Researcher: A methionine on a helix stands out at this site on RelE, a bacterial addiction module toxin.

The target sequence: MQLLGKNIVDEFKKKHPTSRKALDRWMKLIEGTEFKNPQDIKQIFGGNVDFVGGQTVFDVGGNKVRAITKIAFGMKVVLVTHVLTHTEYDKDKWKE

The starting nanobody: QVQLQESGGGLVQPGGSLRLSCAASGFTLGNYDMYWVRQAPGEGREWVSVINWSSGIKYYADSVKGRFTIARDNVKNTLYLLMDSLKSDDTAVYYCAAADYSRKYPGGEYHWGQGTQVTVSS

Co-folded model of the target and the binder:
């Protein structure tokens, strides 16, 4: 998949250096894999992915970080819209 | 009825410029992630550019970065693709698409235009 919005991930990594390895591994996995449908995502991420209101939310770094994305399967694009701590995610401000 | 209508395609020489338009009716395009996608003969559809509806942030495929510009006019309800320094590899049918994430399904649904032909040839 082509990963867009990497600047949002990079800004989060600067503020949260302990999440850098997990986020880098997650980005490499997204870029190295083609997802054709939601089942392909579930097969790889299992309980570390949820589908919320047409968006795809990844649990990165053992429930410490949420990457909120929009996935265009037919275009092979994953667009990162937010990267949040668990606490920030629970406030639901990323929902619009 | 949601509709998208592309226009502005044509024949142009290498190094030339074109402006594609995508007029939206039946919805407000400013509420949707808007894509430009192209399909060359014998190829699959290739993503070209997207503008995020809420942030207004623009993204480009590496093959067009620095040469193409996506823009929207919310007053005219129209999406644009400004194409500069055109190459023969840019020859394709160009589509606009609106990503509708209001559905429950992951990845949303897309509303597609009919496409406009761009041909770059000497």

Modeller: That is target Met75, which meets binder Tyr35, Val37, Trp47, Tyr110 and Trp112. Numbering runs sequentially along each chain, without an antibody scheme. All structures and outcomes here are computed, and none is confirmed by experiment.

Researcher: The first trial gives the binder arginine in place of Trp53 in CDR2 and phenylalanine in place of Tyr101 in CDR3. Trp53 grazes target Lys70, and Tyr101 rests against it. Is the prediction a gain, a loss or no change?

Modeller: A gain, so both substitutions enter the parent, the best design so far, on which each trial builds. Arg53 has no steady contact, while Phe101 meets target Lys70, Ile71 and Ala72. Binder Asn52 reaches target Leu79, and binder Gly107 loses its backbone hydrogen bond to target Gly54. The less polar ring may settle better here, but neither substitution can be credited alone.

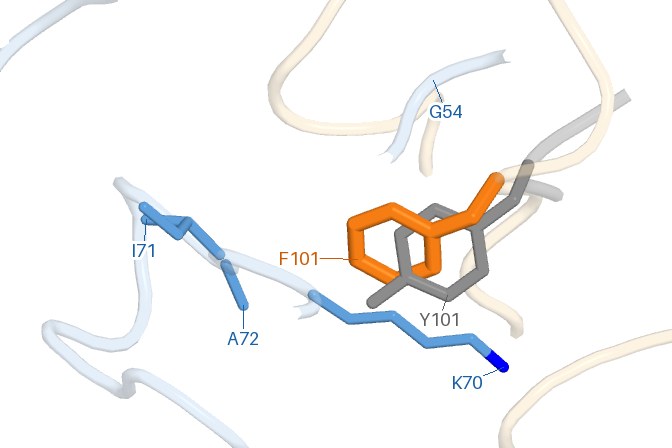
Phenylalanine (orange) in place of Tyr101 (gray), with target Gly54, Lys70, Ile71 and Ala72 (blue). Throughout, dashed lines are the polar contacts of just the one model drawn; the text follows the consensus of the predictions, so the two can differ.

Researcher: Binder Tyr110, in CDR3, lies against target Ala72 and Met75. Is isoleucine in place of Tyr110 predicted to bind worse?

Modeller: No, about equally, and the parent stays. Ile110 keeps only Met75, which suggests a smaller hydrophobic side chain suffices.

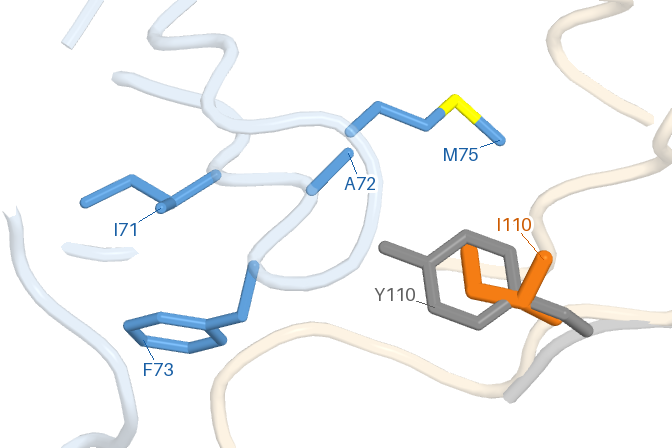
Isoleucine in place of Tyr110, near target Ala72 and Met75.

Researcher: At that same contact, is methionine in place of Tyr110 harmful or helpful to the modelled complex?

Modeller: Roughly neutral, and it is not kept. Met110 only brushes target Met75, but binder Trp47 gains contact there and Gly107 regains its bond to target Gly54, perhaps compensating.

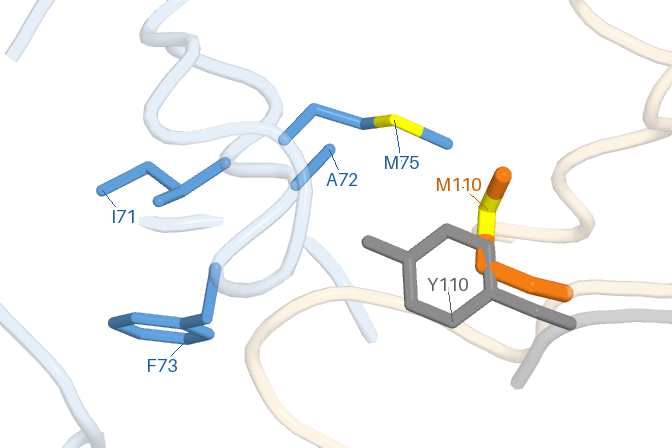
Methionine in place of Tyr110, near target Ala72 and Met75.

Researcher: Binder Gly107, in CDR3, skims target Gly54, Ile71, Ala72 and Phe73. What does aspartate in place of Gly107 do to predicted affinity?

Modeller: Reduces it. Asp107 presses against target Pro38 and Phe73, nonpolar neighbours that probably suit a charge poorly.

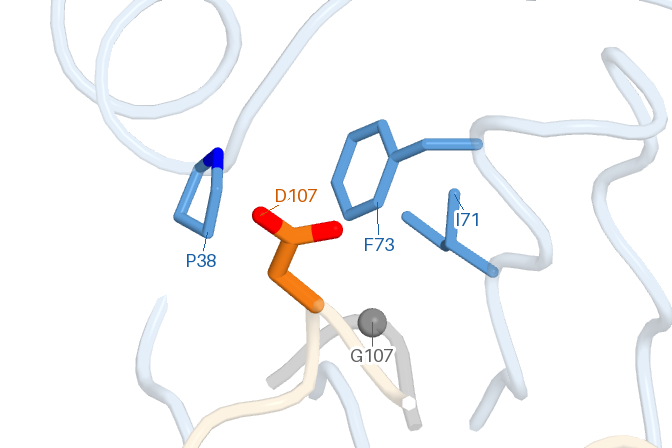
Aspartate in place of Gly107, with target Pro38, Ile71 and Phe73.

Researcher: Next, CDR3 takes isoleucine in place of Ala97, which grazes target Met75, and histidine in place of Phe101, which covers target Lys70, Ile71 and Ala72. Predicted gain, loss or no change?

Modeller: A large loss, with no reliable placement on the target. Crowding by isoleucine or the polarity of histidine could be responsible; this trial cannot separate them.

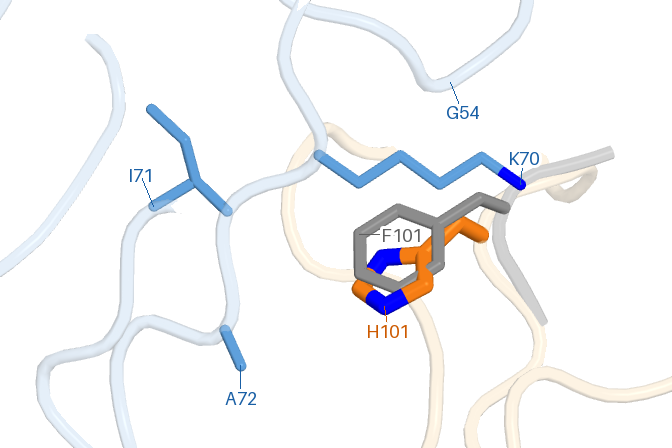
Histidine in place of Phe101, with target Lys70, Ile71 and Ala72.

Researcher: Is aspartate in place of Tyr110, the binder ring against target Ala72 and Met75, expected to bind worse?

Modeller: Yes, worse. Asp110 keeps only Met75. Binder Tyr35 picks up target Ala72 and Val77, while binder Val37 loses Met75. Since isoleucine and methionine are tolerated, charge is a likelier cause than the missing ring.

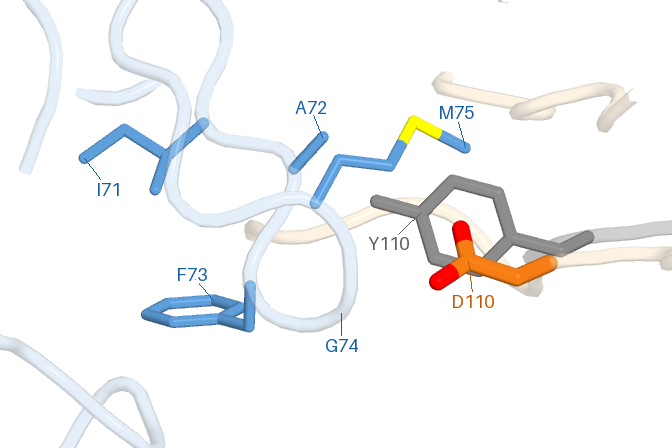
Aspartate in place of Tyr110, near target Ala72, Phe73 and Met75.

Researcher: Binder Arg103, in CDR3, forms a backbone hydrogen bond with target Gly54. Is glutamine in place of Arg103 predicted to harm or help?

Modeller: Neither, so the parent stands. That bond persists and binder Gly107 adds another to Gly54. A backbone contact presumably has little need of arginine's side chain.

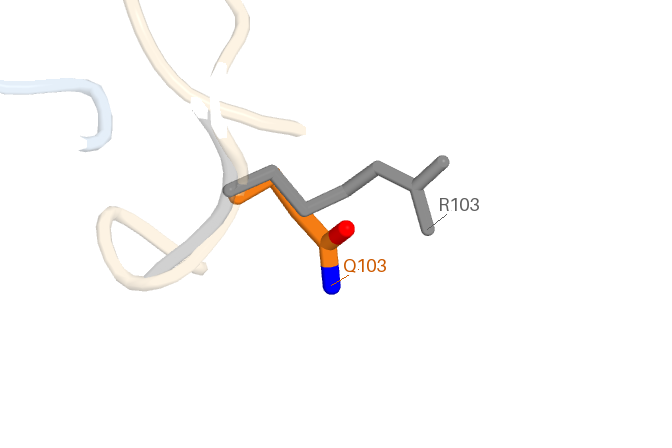
Glutamine in place of binder Arg103.

Researcher: Binder Ser102 lightly touches target Gly53, beside Arg103's bond to Gly54. What do threonine in place of Ser102 and asparagine in place of Arg103 do to computed affinity?

Modeller: They leave it about the same, and neither is kept. Thr102 has no steady contact, while Asn103 and Gly107 both bond to target Gly54, again suggesting that the backbone does the work.

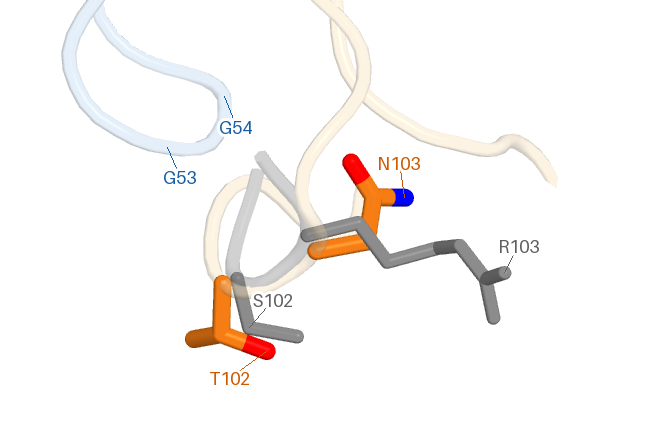
Threonine in place of Ser102 and asparagine in place of Arg103, with target Gly53 and Gly54.

Researcher: Binder Tyr59, in CDR2, rests on target Leu4, Gly5 and Leu79. Does glutamate in place of Tyr59 bring a predicted gain, loss or no change?

Modeller: A large loss, leaving no dependable model of the complex. A carboxylate is probably a poor cover for two leucines.

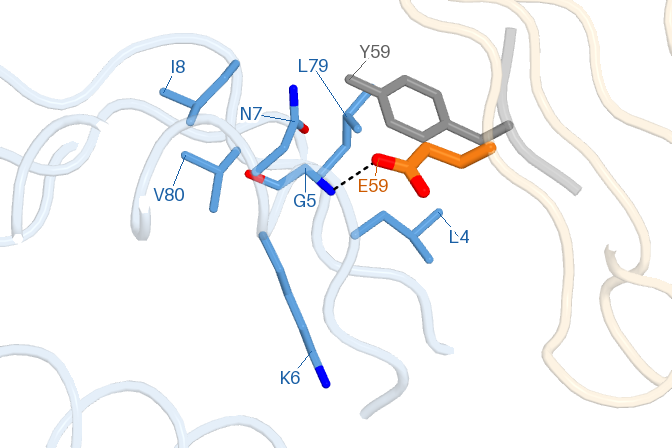
Glutamate in place of Tyr59, with target Leu4, Gly5 and Leu79.

Researcher: On that same patch, is isoleucine in place of Tyr59 expected to bind worse?

Modeller: Yes, far worse, and its position on the target is uncertain. Hydrophobicity alone seems insufficient.

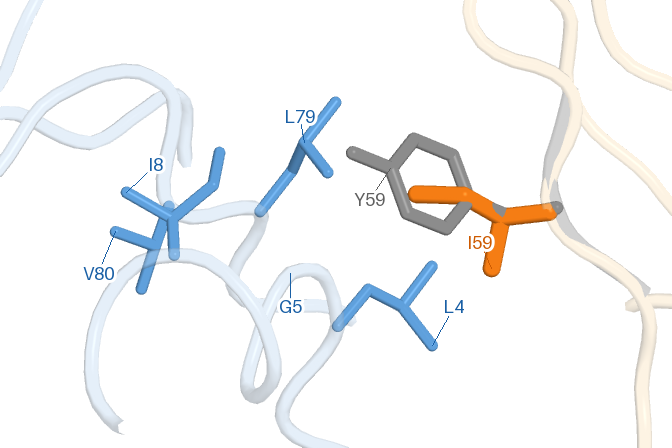
Isoleucine in place of Tyr59, laid onto the parent's pose, with target Leu4, Gly5 and Leu79.

Researcher: Is threonine in place of Phe101, the binder ring on target Lys70, Ile71 and Ala72, harmful or helpful in the prediction?

Modeller: Very harmful, with no trustworthy pose. This substitution comes alone, so position 101 itself matters. Small, polar threonine probably cannot span what the ring covers.

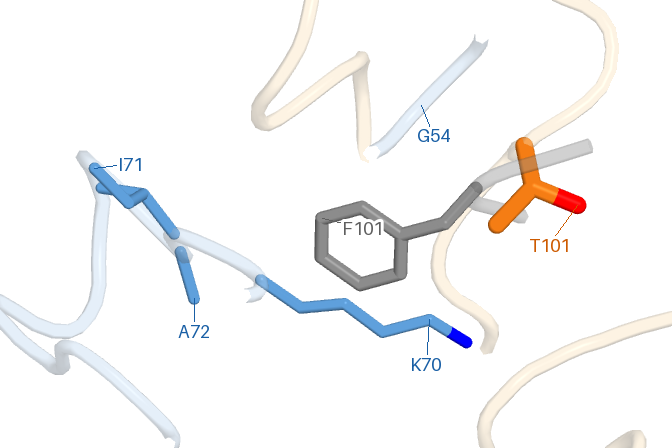
Threonine in place of Phe101, with target Lys70, Ile71 and Ala72.

Researcher: Back at target Leu4, Gly5 and Leu79, what does leucine in place of binder Tyr59 do to predicted affinity?

Modeller: Reduces it sharply, and no clear pose emerges. With glutamate, isoleucine and leucine all failing, the patch seems to need tyrosine's broad ring, or possibly its hydroxyl.

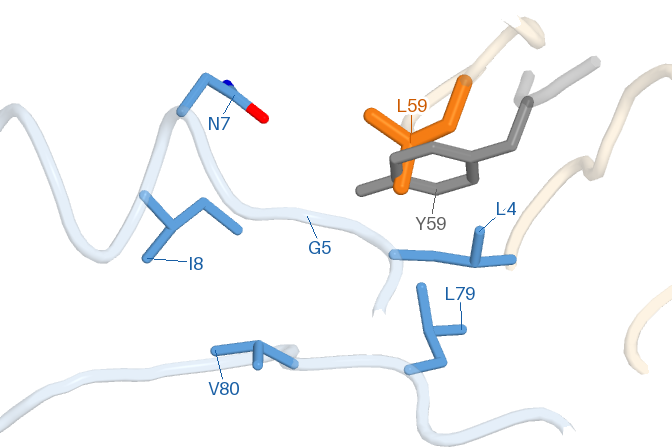
Leucine in place of Tyr59, with target Leu4, Gly5 and Leu79.

Researcher: Binder Tyr35, in CDR1, leans on target Met75. Computed gain, loss or no change from leucine in place of Tyr35?

Modeller: A large loss, with contacts too uncertain to describe. The ring may fill space beside the methionine or support the binder's own loops.

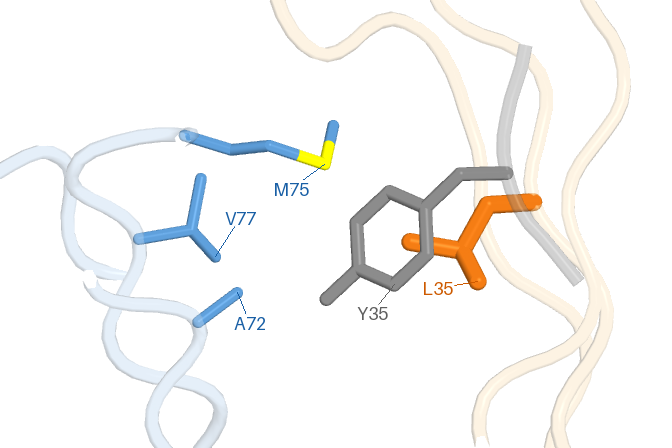
Leucine in place of Tyr35, with target Ala72, Met75 and Val77.

Researcher: Binder Lys104, in CDR3, just brushes target Gly53 and Gly54. Is histidine in place of Lys104 predicted to bind worse?

Modeller: No, about equally, so lysine stays. His104 touches the same glycines as lightly, so this side chain probably contributes little.

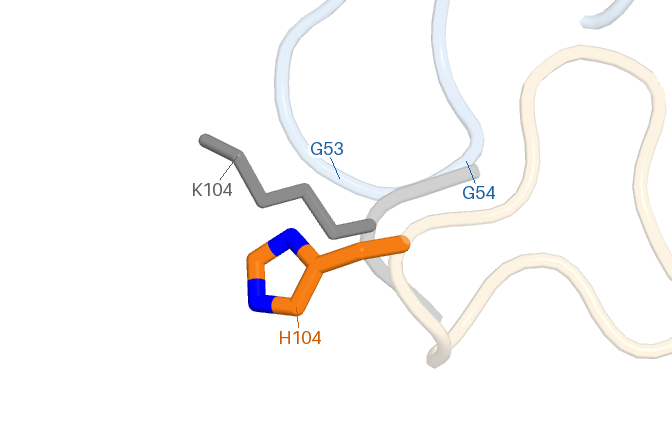
Histidine in place of Lys104, with target Gly53 and Gly54.

Researcher: Now CDR3 takes glutamine in place of Lys104, by those glycines, and tryptophan in place of Pro106, which nestles against target Pro38 and Phe51. Harmful or helpful to the modelled complex?

Modeller: Harmful, and the binder cannot be placed with confidence. Tryptophan may be too bulky, or the loop may need proline's rigidity, but glutamine could share the blame.

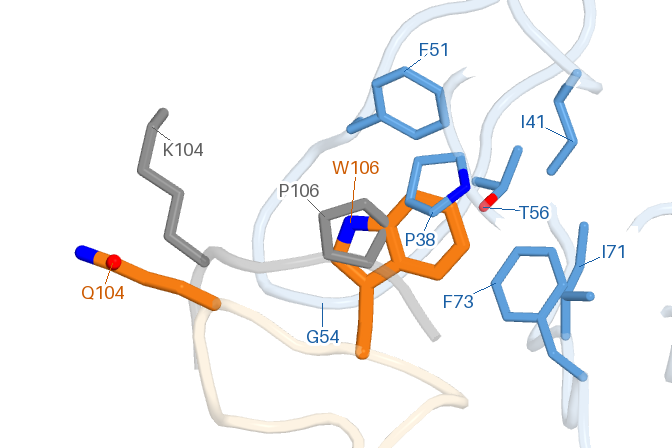
Tryptophan in place of Pro106 and glutamine in place of Lys104, with target Pro38, Phe51 and Gly54.

Researcher: What does glycine in place of binder Arg103, whose backbone bonds to target Gly54, do to predicted affinity?

Modeller: Raises it, and this becomes the parent. Gly103 keeps the bond and Gly107 regains its own. The neutral glutamine and asparagine variants have both bonds too, so contacts do not explain the gain. Glycine may let the loop bend with less strain.

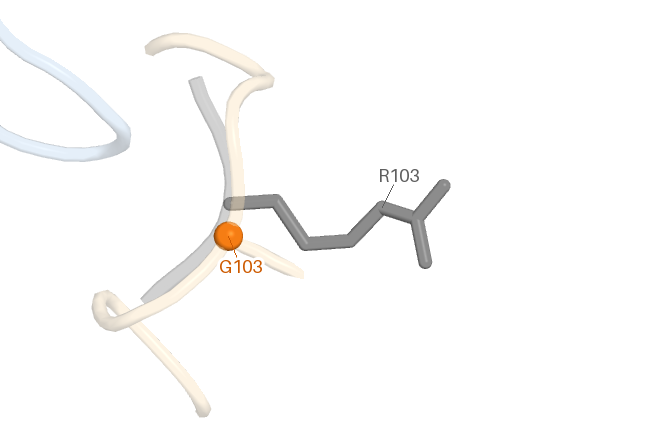
Glycine in place of binder Arg103.

Researcher: In this parent, Tyr110 still meets target Ala72 and Met75. Predicted gain, loss or no change from tryptophan in place of Tyr110?

Modeller: A gain, and it is carried forward. Trp110 rests on target Ala72 and gives up Met75. Binder Trp47 gains a hydrogen bond to target Gln2 and contact with Met75, which binder Tyr35 loses. The larger ring may seat the binder a little differently.

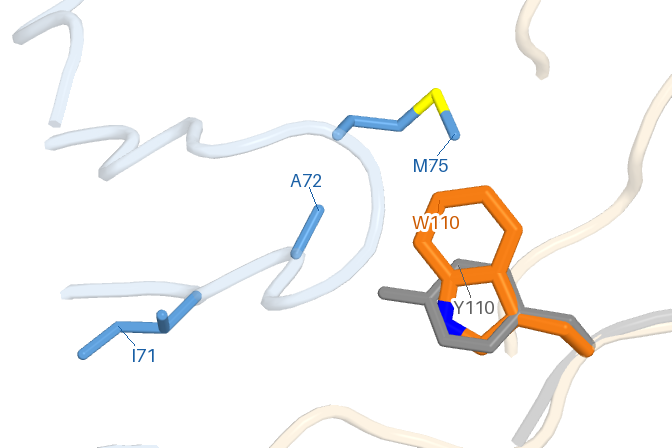
Tryptophan in place of Tyr110, with target Ile71, Ala72 and Met75.

Researcher: Is arginine in place of binder Lys104, which skims target Gly53 and Gly54, expected to bind worse?

Modeller: No, about equally, and the parent stays. Arg104 makes the same faint contacts, as might be expected at the interface's edge.

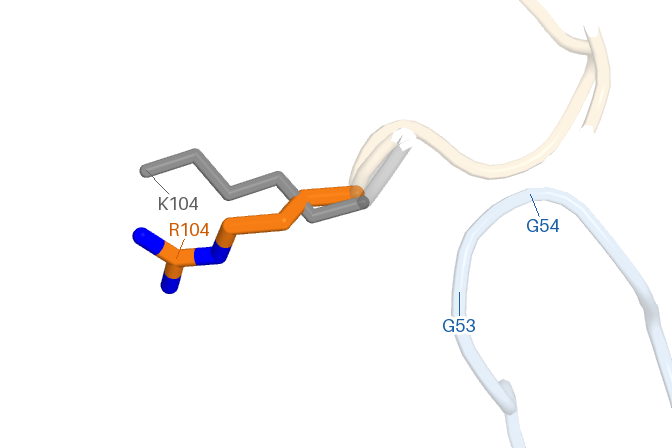
Arginine in place of Lys104, with target Gly53 and Gly54.

Researcher: Which design is best overall?

Modeller: The one carrying Arg53, Phe101, Gly103 and Trp110. It is predicted to bind far better than the start, with moderate confidence in the interface.

Its sequence: QVQLQESGGGLVQPGGSLRLSCAASGFTLGNYDMYWVRQAPGEGREWVSVINRSSGIKYYADSVKGRFTIARDNVKNTLYLLMDSLKSDDTAVYYCAAADFSGKYPGGEWHWGQGTQVTVSS

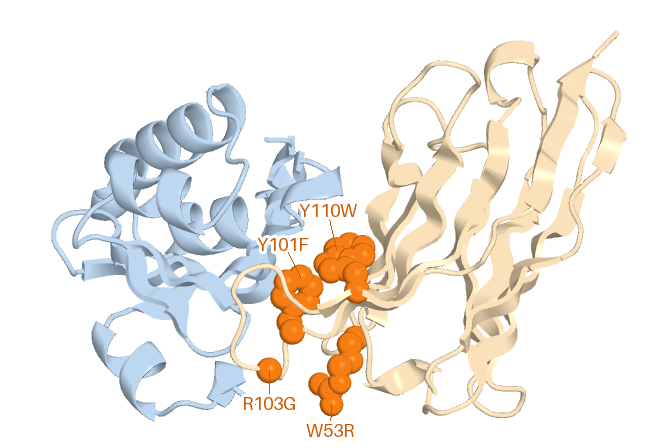
The final complex, with the target pale blue, the binder pale orange and the changed side chains as orange spheres.

Researcher: What does this target want from a binder?

Modeller: The predictions favor aromatic rings on its largely nonpolar strands: binder Tyr59 over target Leu4 and Leu79, Phe101 against target Lys70 and Ile71, and Trp110 on target Ala72. They also favor keeping binder Tyr35, and glycines at 103 and 107 in the loop whose backbone bonds to target Gly54.

Binder Val37, Trp47 and Trp112 surround target Met75, Asp33 forms a salt bridge with target Lys70, and Pro106 meets target Pro38 and Phe51, though none is varied alone. Binder position 104 accepts histidine or arginine. The predictions disfavor acidic side chains at binder positions 59, 107 and 110, and smaller, nonaromatic replacements for the rings at 35, 59 and 101.